A binder to this site on Holliday junction resolvase faced a mixed chemical problem: aliphatic, aromatic and methionine side chains on the target's strands and helices lay among lysines and arginines, whose charges are costly to bury without a partner.

Target sequence: MTKTPSYVLGRAREHSLRYKLIREGWFCIRCQGSAGGMPSANIKPVDLIAVRKGAVSFIQVSKRLNDISDEERKELRRLGRKYGARPVIAYKIGNDWMMKSIR

Starting nanobody (VHH) sequence: QVQLQESGGGLVQAGGSLRLSCAASGSIDDIDRMGWYRQAPGKQRELLASILILGLTNYADSVKDRFTISRDNAKNTVYLQINSLKPEDTAVYYCNSRIDDDDDPALDYWGQGTQVTVSS

The predicted pose of the binder on its target:
Amino acid sequence: MTKTPSYVLGRAREHSLRYKLIREGWFCIRCQGSAGGMPSANIKPVDLIAVRKGAVSFIQVSKRLNDISDEERKELRRLGRKYGARPVIAYKIGNDWMMKSIR
Amino acid sequence: QVQLQESGGGLVQAGGSLRLSCAASGSIDDIDRMGWYRQAPGKQRELLASILILGLTNYADSVKDRFTISRDNAKNTVYLQINSLKPEDTAVYYCNSRIDDDDDPALDYWGQGTQVTVSS
């Protein structure tokens, strides 16, 4: 039968990471932006916001590290600098999460 | 560049425990992942546990219930608690740090290793 659509898999990935971050003690919310919706200014710069005492991270979530475009990375970095949040790309290798700071 | 110094290894009887420490210095703000590996004679180095920049941890199945990785950010130190040790755990244990870069290959820094010897 048909495979699960990619936007559903992306949303599931975001929820999975969000729950793991909550277990690690982060207040973590998903930002609006779904398949079929248009992010403002043509770029959806942040998928998750994670907050803890003294720390804020803006997180972009992808299946693979290289799925995040140069333009998206630049915007994530810009917002991180502007608001004092650590810009992070989270992605998977096999079943393991990986994370990369964008500076 | 990153410097890593392991400590805490030694000789221990089977069933015992050790806490390994890895102190990081240098360009530590750029580190994306820290991890512990081990290498027994005649075997390949294997990843045991890692800790990511937001505190998520990954473990090899072989050690999942016995080993715990943790980090003290104030001391820039990562720990590996190794419990219920078996003679098979005898190896040199290495600390690793990884810095990923968009434009360059990932950079891995290694400590010199600390010997863990488990007697029966």

Residues were numbered sequentially along each chain, without an antibody scheme. All structures, and every gain, loss or retention of binding, were computed rather than measured. Each design was built on and compared with the best so far, termed the reference, which was initially the starting nanobody.

With R33S and A106E introduced, predicted affinity held steady, and neither substitution was kept. Binder R33 had only grazed target M98, and neither new residue made a lasting contact. Binder I53 lost its packing against target R86 at no evident cost.

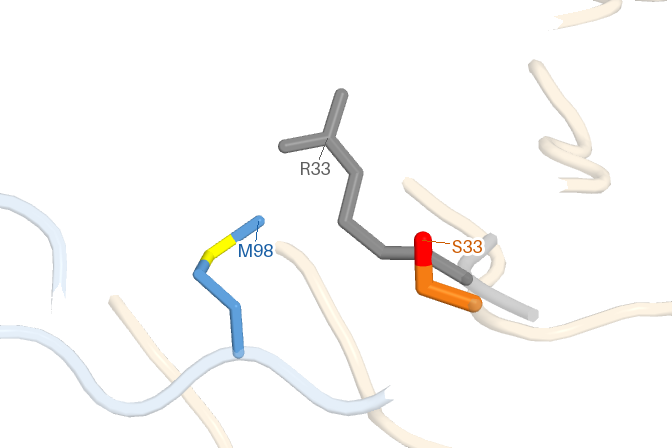
R33S is shown beside target M98, with the old side chain gray, the new one orange and the target residue blue. These views use one predicted model apiece and draw its polar contacts as dashes; the discussion ignores those that don't recur across predictions.

When L54D and D102E were present, the binder's modelled hold loosened greatly. Binder L54, in CDR2, had nestled among target L21, W26, S57, I59 and M99, while D102, in CDR3, had formed salt bridges with target R73, R77 and K100. The variant could not be placed reliably. Burying a carboxylate in a largely nonpolar pocket was a plausible cause, although the substitutions were not separated.

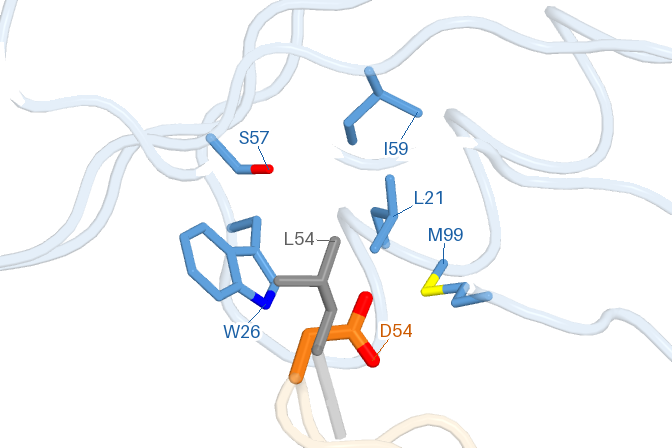
L54D is laid onto the earlier pose, among target L21, W26, S57, I59 and M99.

The design carrying P105K and A106E was predicted to bind no differently from the reference and was set aside. Neither CDR3 position engaged the target steadily, before or after. Binder D102 lost its salt bridges to target R73 and K100, suggesting that these pairs were dispensable.

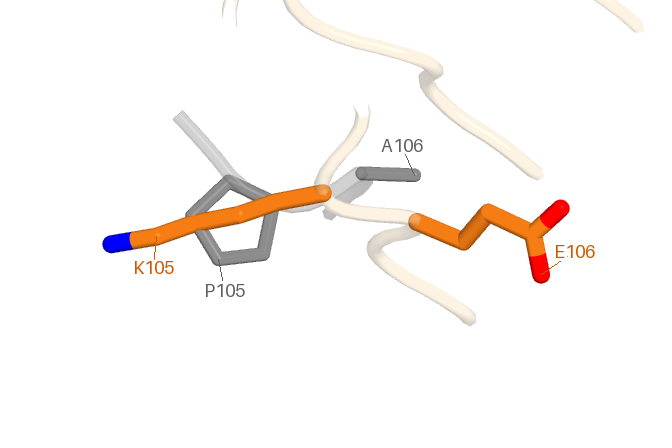
P105K and A106E are shown, with no target residue near enough to draw.

In silico, the affinity of the L54T and D102Y design declined sharply, and no dependable binding mode emerged. Threonine is shorter and more polar than leucine and probably filled the pocket at target W26 poorly, while tyrosine removed the charge facing target R73, R77 and K100. Either could have contributed.

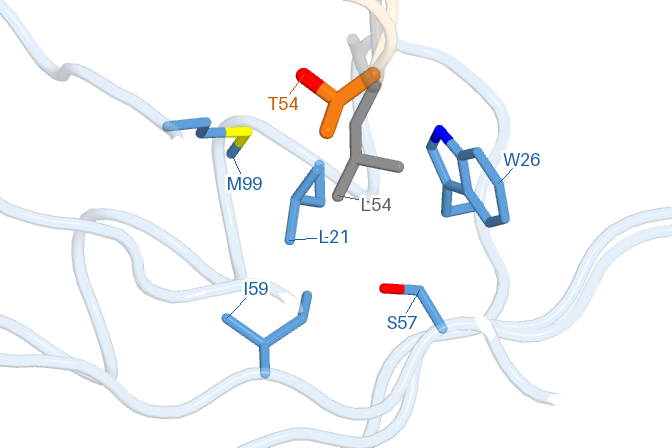
L54T is laid onto the earlier pose, among target L21, W26, S57, I59 and M99.

According to the model, D30R likely had no effect on binding, and it was not retained. Binder D30, in CDR1, had paired with target R103, whereas arginine found no stable partner. Tolerance of a charge reversal implied that this salt bridge to a target loop contributed little.

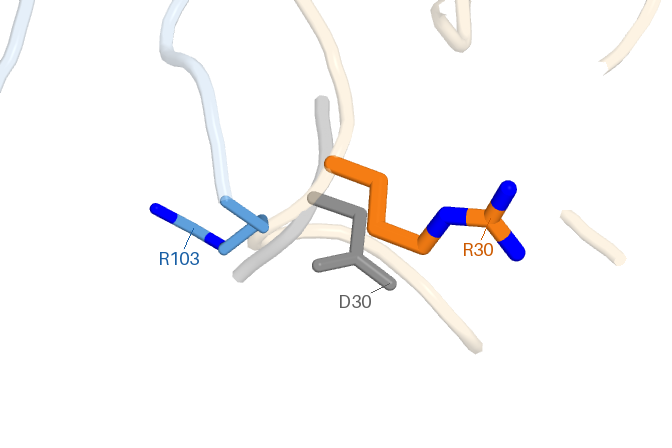
D30R is shown with target R103.

Predicted binding after D108Y was better than that of the reference, which this design replaced. Neither residue at this CDR3 position made a persistent target contact, so the benefit was presumably indirect. Binder D32 traded a hydrogen bond to the target S101 backbone for a salt bridge with target K100, binder R33 settled against target M98, and binder I53 gained a backbone hydrogen bond to target R86. Binder L56 and N58 lost packing against target W97 and D96, respectively.

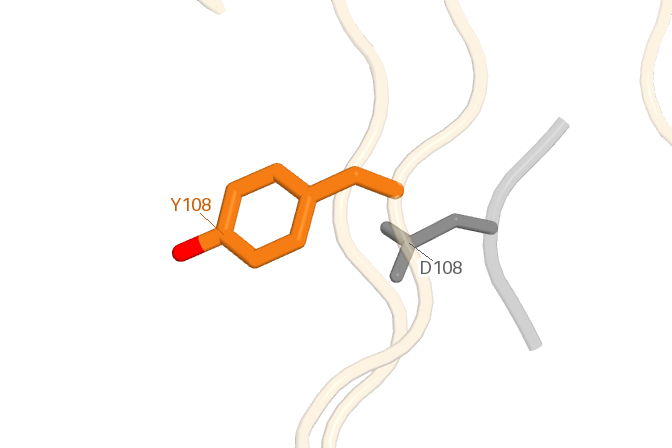
D108Y is shown, with no target residue near enough to draw.

With L54I introduced, computed affinity fell steeply, and the binder's placement became uncertain. Isoleucine matches leucine in size and hydrophobicity but branches nearer the backbone. The pocket lined by target L21, W26, I59 and M99 therefore appeared to select for shape, although the earlier branch might also have distorted CDR2 and its backbone hydrogen bond to target W26.

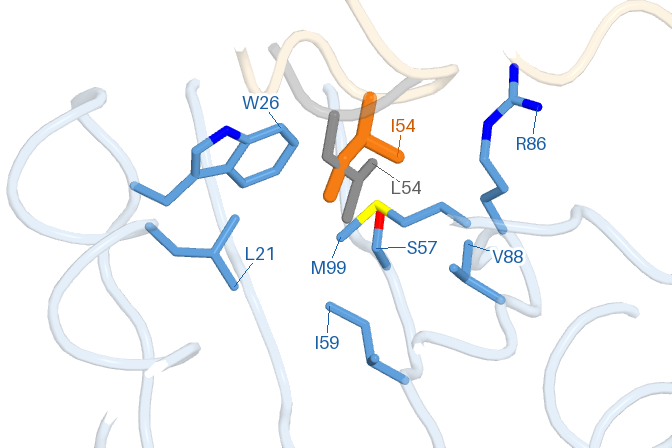
L54I is shown with target L21, W26, S57, I59, R86, V88 and M99.

Once L56A was present, the predicted hold on the target weakened markedly. Binder L56 had rested against target K20, L21 and E24 on a helix and M99 on a strand. The variant had no well-defined bound position, probably because a methyl group could not span these surfaces.

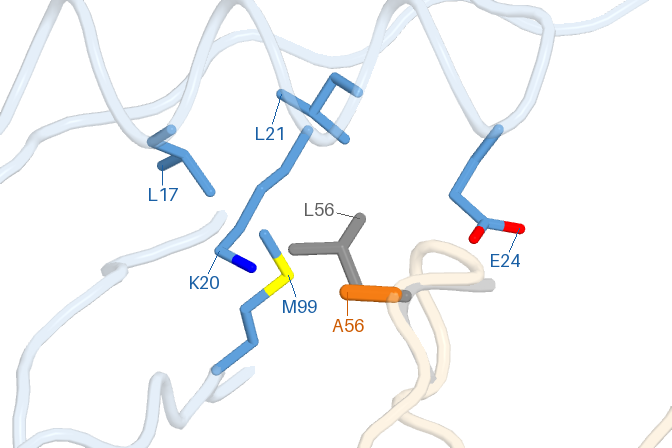
L56A is laid onto the earlier pose, beside target L17, K20, L21, E24 and M99.

The D30S and I53T design was predicted to be a far weaker binder than the reference and gave no credible complex. Binder D30 had merely brushed target K100, whereas I53 had lain against target R86, V88, M99, K100 and S101. Given the earlier tolerance of D30R, lost nonpolar bulk at position 53 was the likelier cause, though it was not tested alone.

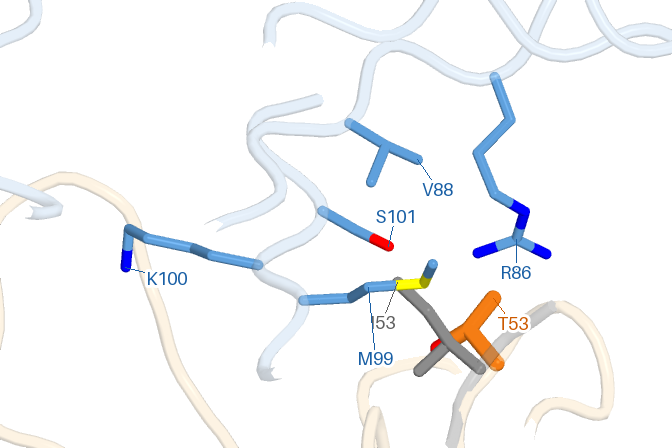
I53T is shown with target R86, V88, M99, K100 and S101.

In silico, the affinity of the D100W design declined. Binder D100 had hydrogen-bonded to target Y91 and made a backbone hydrogen bond with target K100. Tryptophan leaned against target L65 and K100 but kept neither bond, and binder D32 and R33 lost contacts with target K100 and M98, respectively. The added bulk apparently did not repay these losses.

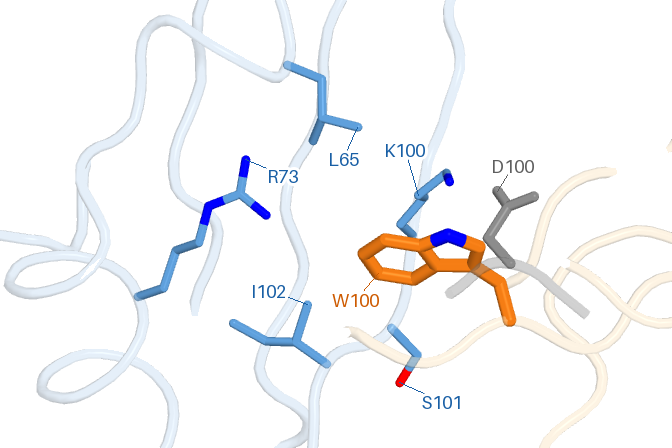
D100W is shown near target L65, R73 and K100, with the old binder laid onto the new pose.

The model indicated that G55L likely diminished binding. Binder G55 had made only glancing contact with target E24, and leucine added an equally faint one with target R52. Neighbouring binder L56 shifted from target E24 to W97. Glycine may have permitted a backbone conformation that seated the flanking leucines.

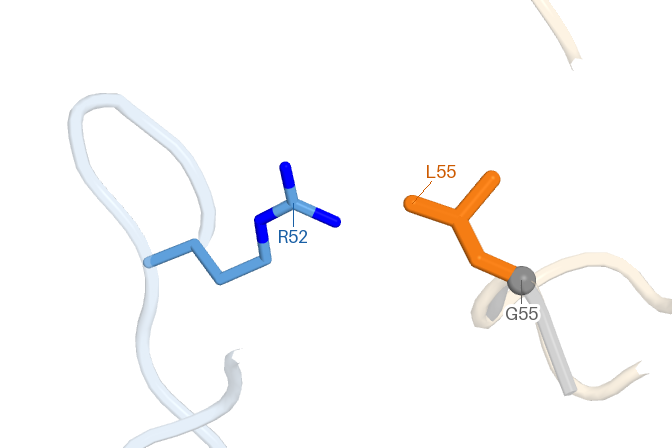
G55L is shown with target R52.

Computed binding after D30N and L56M was far worse than that of the reference, with no trustworthy placement. Because binder D30 had scarcely reached target K100, suspicion fell mainly on L56M. Flexible, unbranched methionine may have fitted target K20, L21, E24 and M99 less well than leucine, but its effect was not isolated.

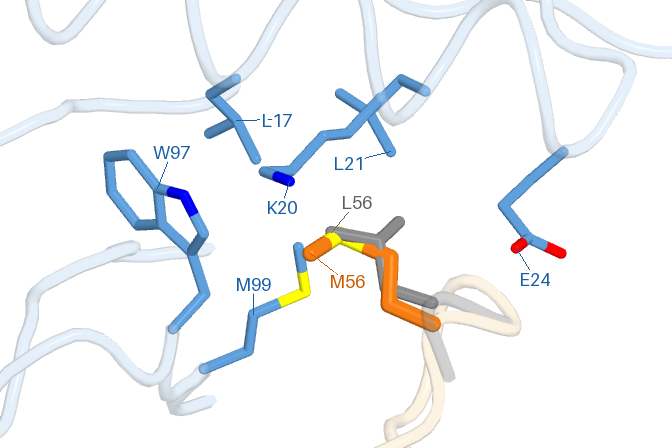
L56M is shown with target L17, K20, L21, E24, W97 and M99.

With P105K introduced, predicted affinity rose, and the substitution joined D108Y in the reference. Like proline, lysine had no steady target partner. Binder R98 gained a hydrogen bond to target Y91, and binder D32 packed against target M99 and regained its bond to the S101 backbone. Salt bridges from binder D32 to target K100 and binder D102 to target R73 disappeared. Removing proline may have let CDR3 rearrange. The earlier neutral design with P105K had included A106E and lacked D108Y, and either difference could have mattered.

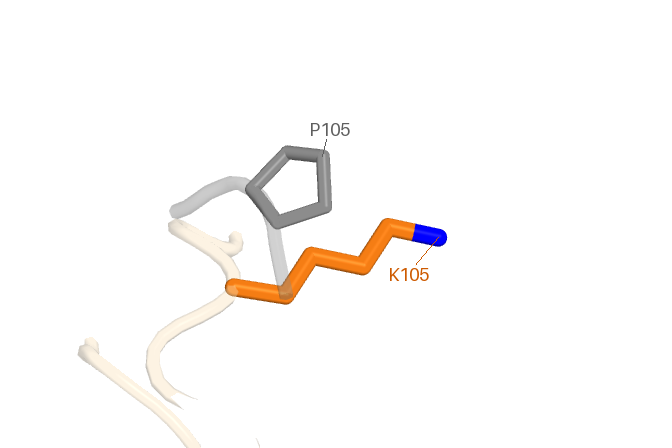
P105K is shown with the old binder laid onto the new pose and no target residue near enough to draw.

When R33S and I99L were present, the modelled hold tightened, and both were carried forward. Serine gave up the packing of binder R33 against target M98, and binder position 99 remained without a lasting contact. Binder N58 gained a hydrogen bond to the target W97 backbone, while binder L56 left target E24. These changes did not clearly explain the gain, and neither substitution could be credited alone.

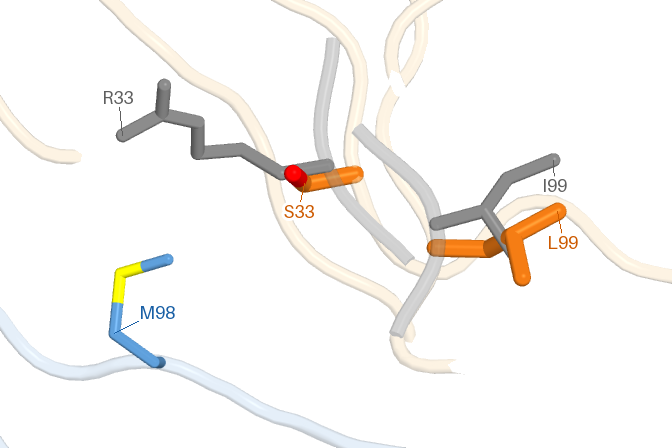
R33S and I99L are shown with target M98.

The D100Q design was a weaker predicted binder than the reference. Glutamine preserved the hydrogen bond to target Y91 and the packing against K100, and added a bond to the target M99 backbone, but lost contact with target L65. As with D100W, removing a compact, negative side chain near target K100 may have outweighed the new contacts.

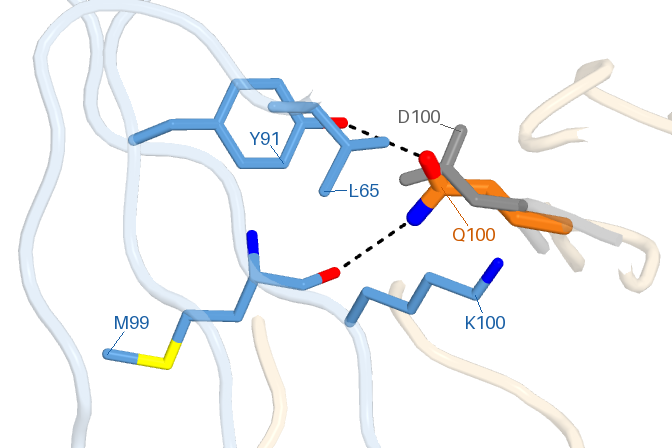
D100Q is shown with target L65, Y91, M99 and K100.

In silico, the affinity of the L56F design dropped far below that of the reference. Phenylalanine retained target K20 and M99 but exchanged L21 for W97. In CDR3, binder D100 lost target L65, and binder D101 lost a backbone hydrogen bond to target K100. The ring probably fitted poorly enough to disturb distant contacts.

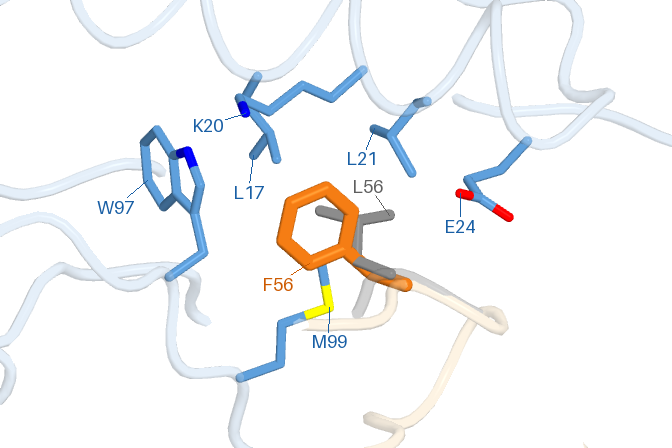
L56F is shown with target L17, K20, L21, E24, W97 and M99.

The best design overall combined R33S, I99L, P105K and D108Y and was predicted to bind far better than the starting nanobody, with a confidently modelled interface.

Final sequence: QVQLQESGGGLVQAGGSLRLSCAASGSIDDIDSMGWYRQAPGKQRELLASILILGLTNYADSVKDRFTISRDNAKNTVYLQINSLKPEDTAVYYCNSRLDDDDDKALYYWGQGTQVTVSS

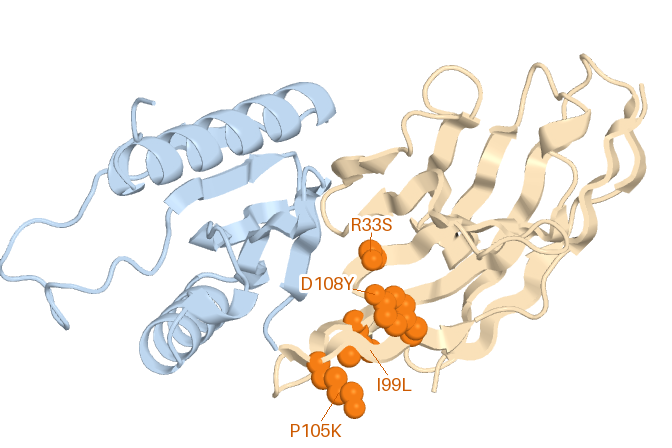
The final complex is shown with the target pale blue, the binder pale orange and side chains differing from the start as orange spheres.

The predictions favored a closely fitted, nonpolar CDR2 around target M99: binder L52 against target W97 and M98, I53 against target R86 and V88, L54 in the target W26 pocket, and L56 against target K20 and L21. Leucine was preferred at 54 and 56, with glycine between them. Every design replacing either leucine fared far worse, even with another hydrophobic residue.

Around this core, the predictions favored aspartate at binder position 100, beside target Y91 and K100, over tryptophan or glutamine. Binder D32, N58, R98 and D101 supplied further hydrogen bonds, and binder D104 paired with target R73 and K100, although several salt bridges had appeared expendable. Predicted gains came from substitutions whose new side chains made no steady target contact, which argued for varying supporting positions while avoiding changes of size, branching or polarity in the CDR2 core.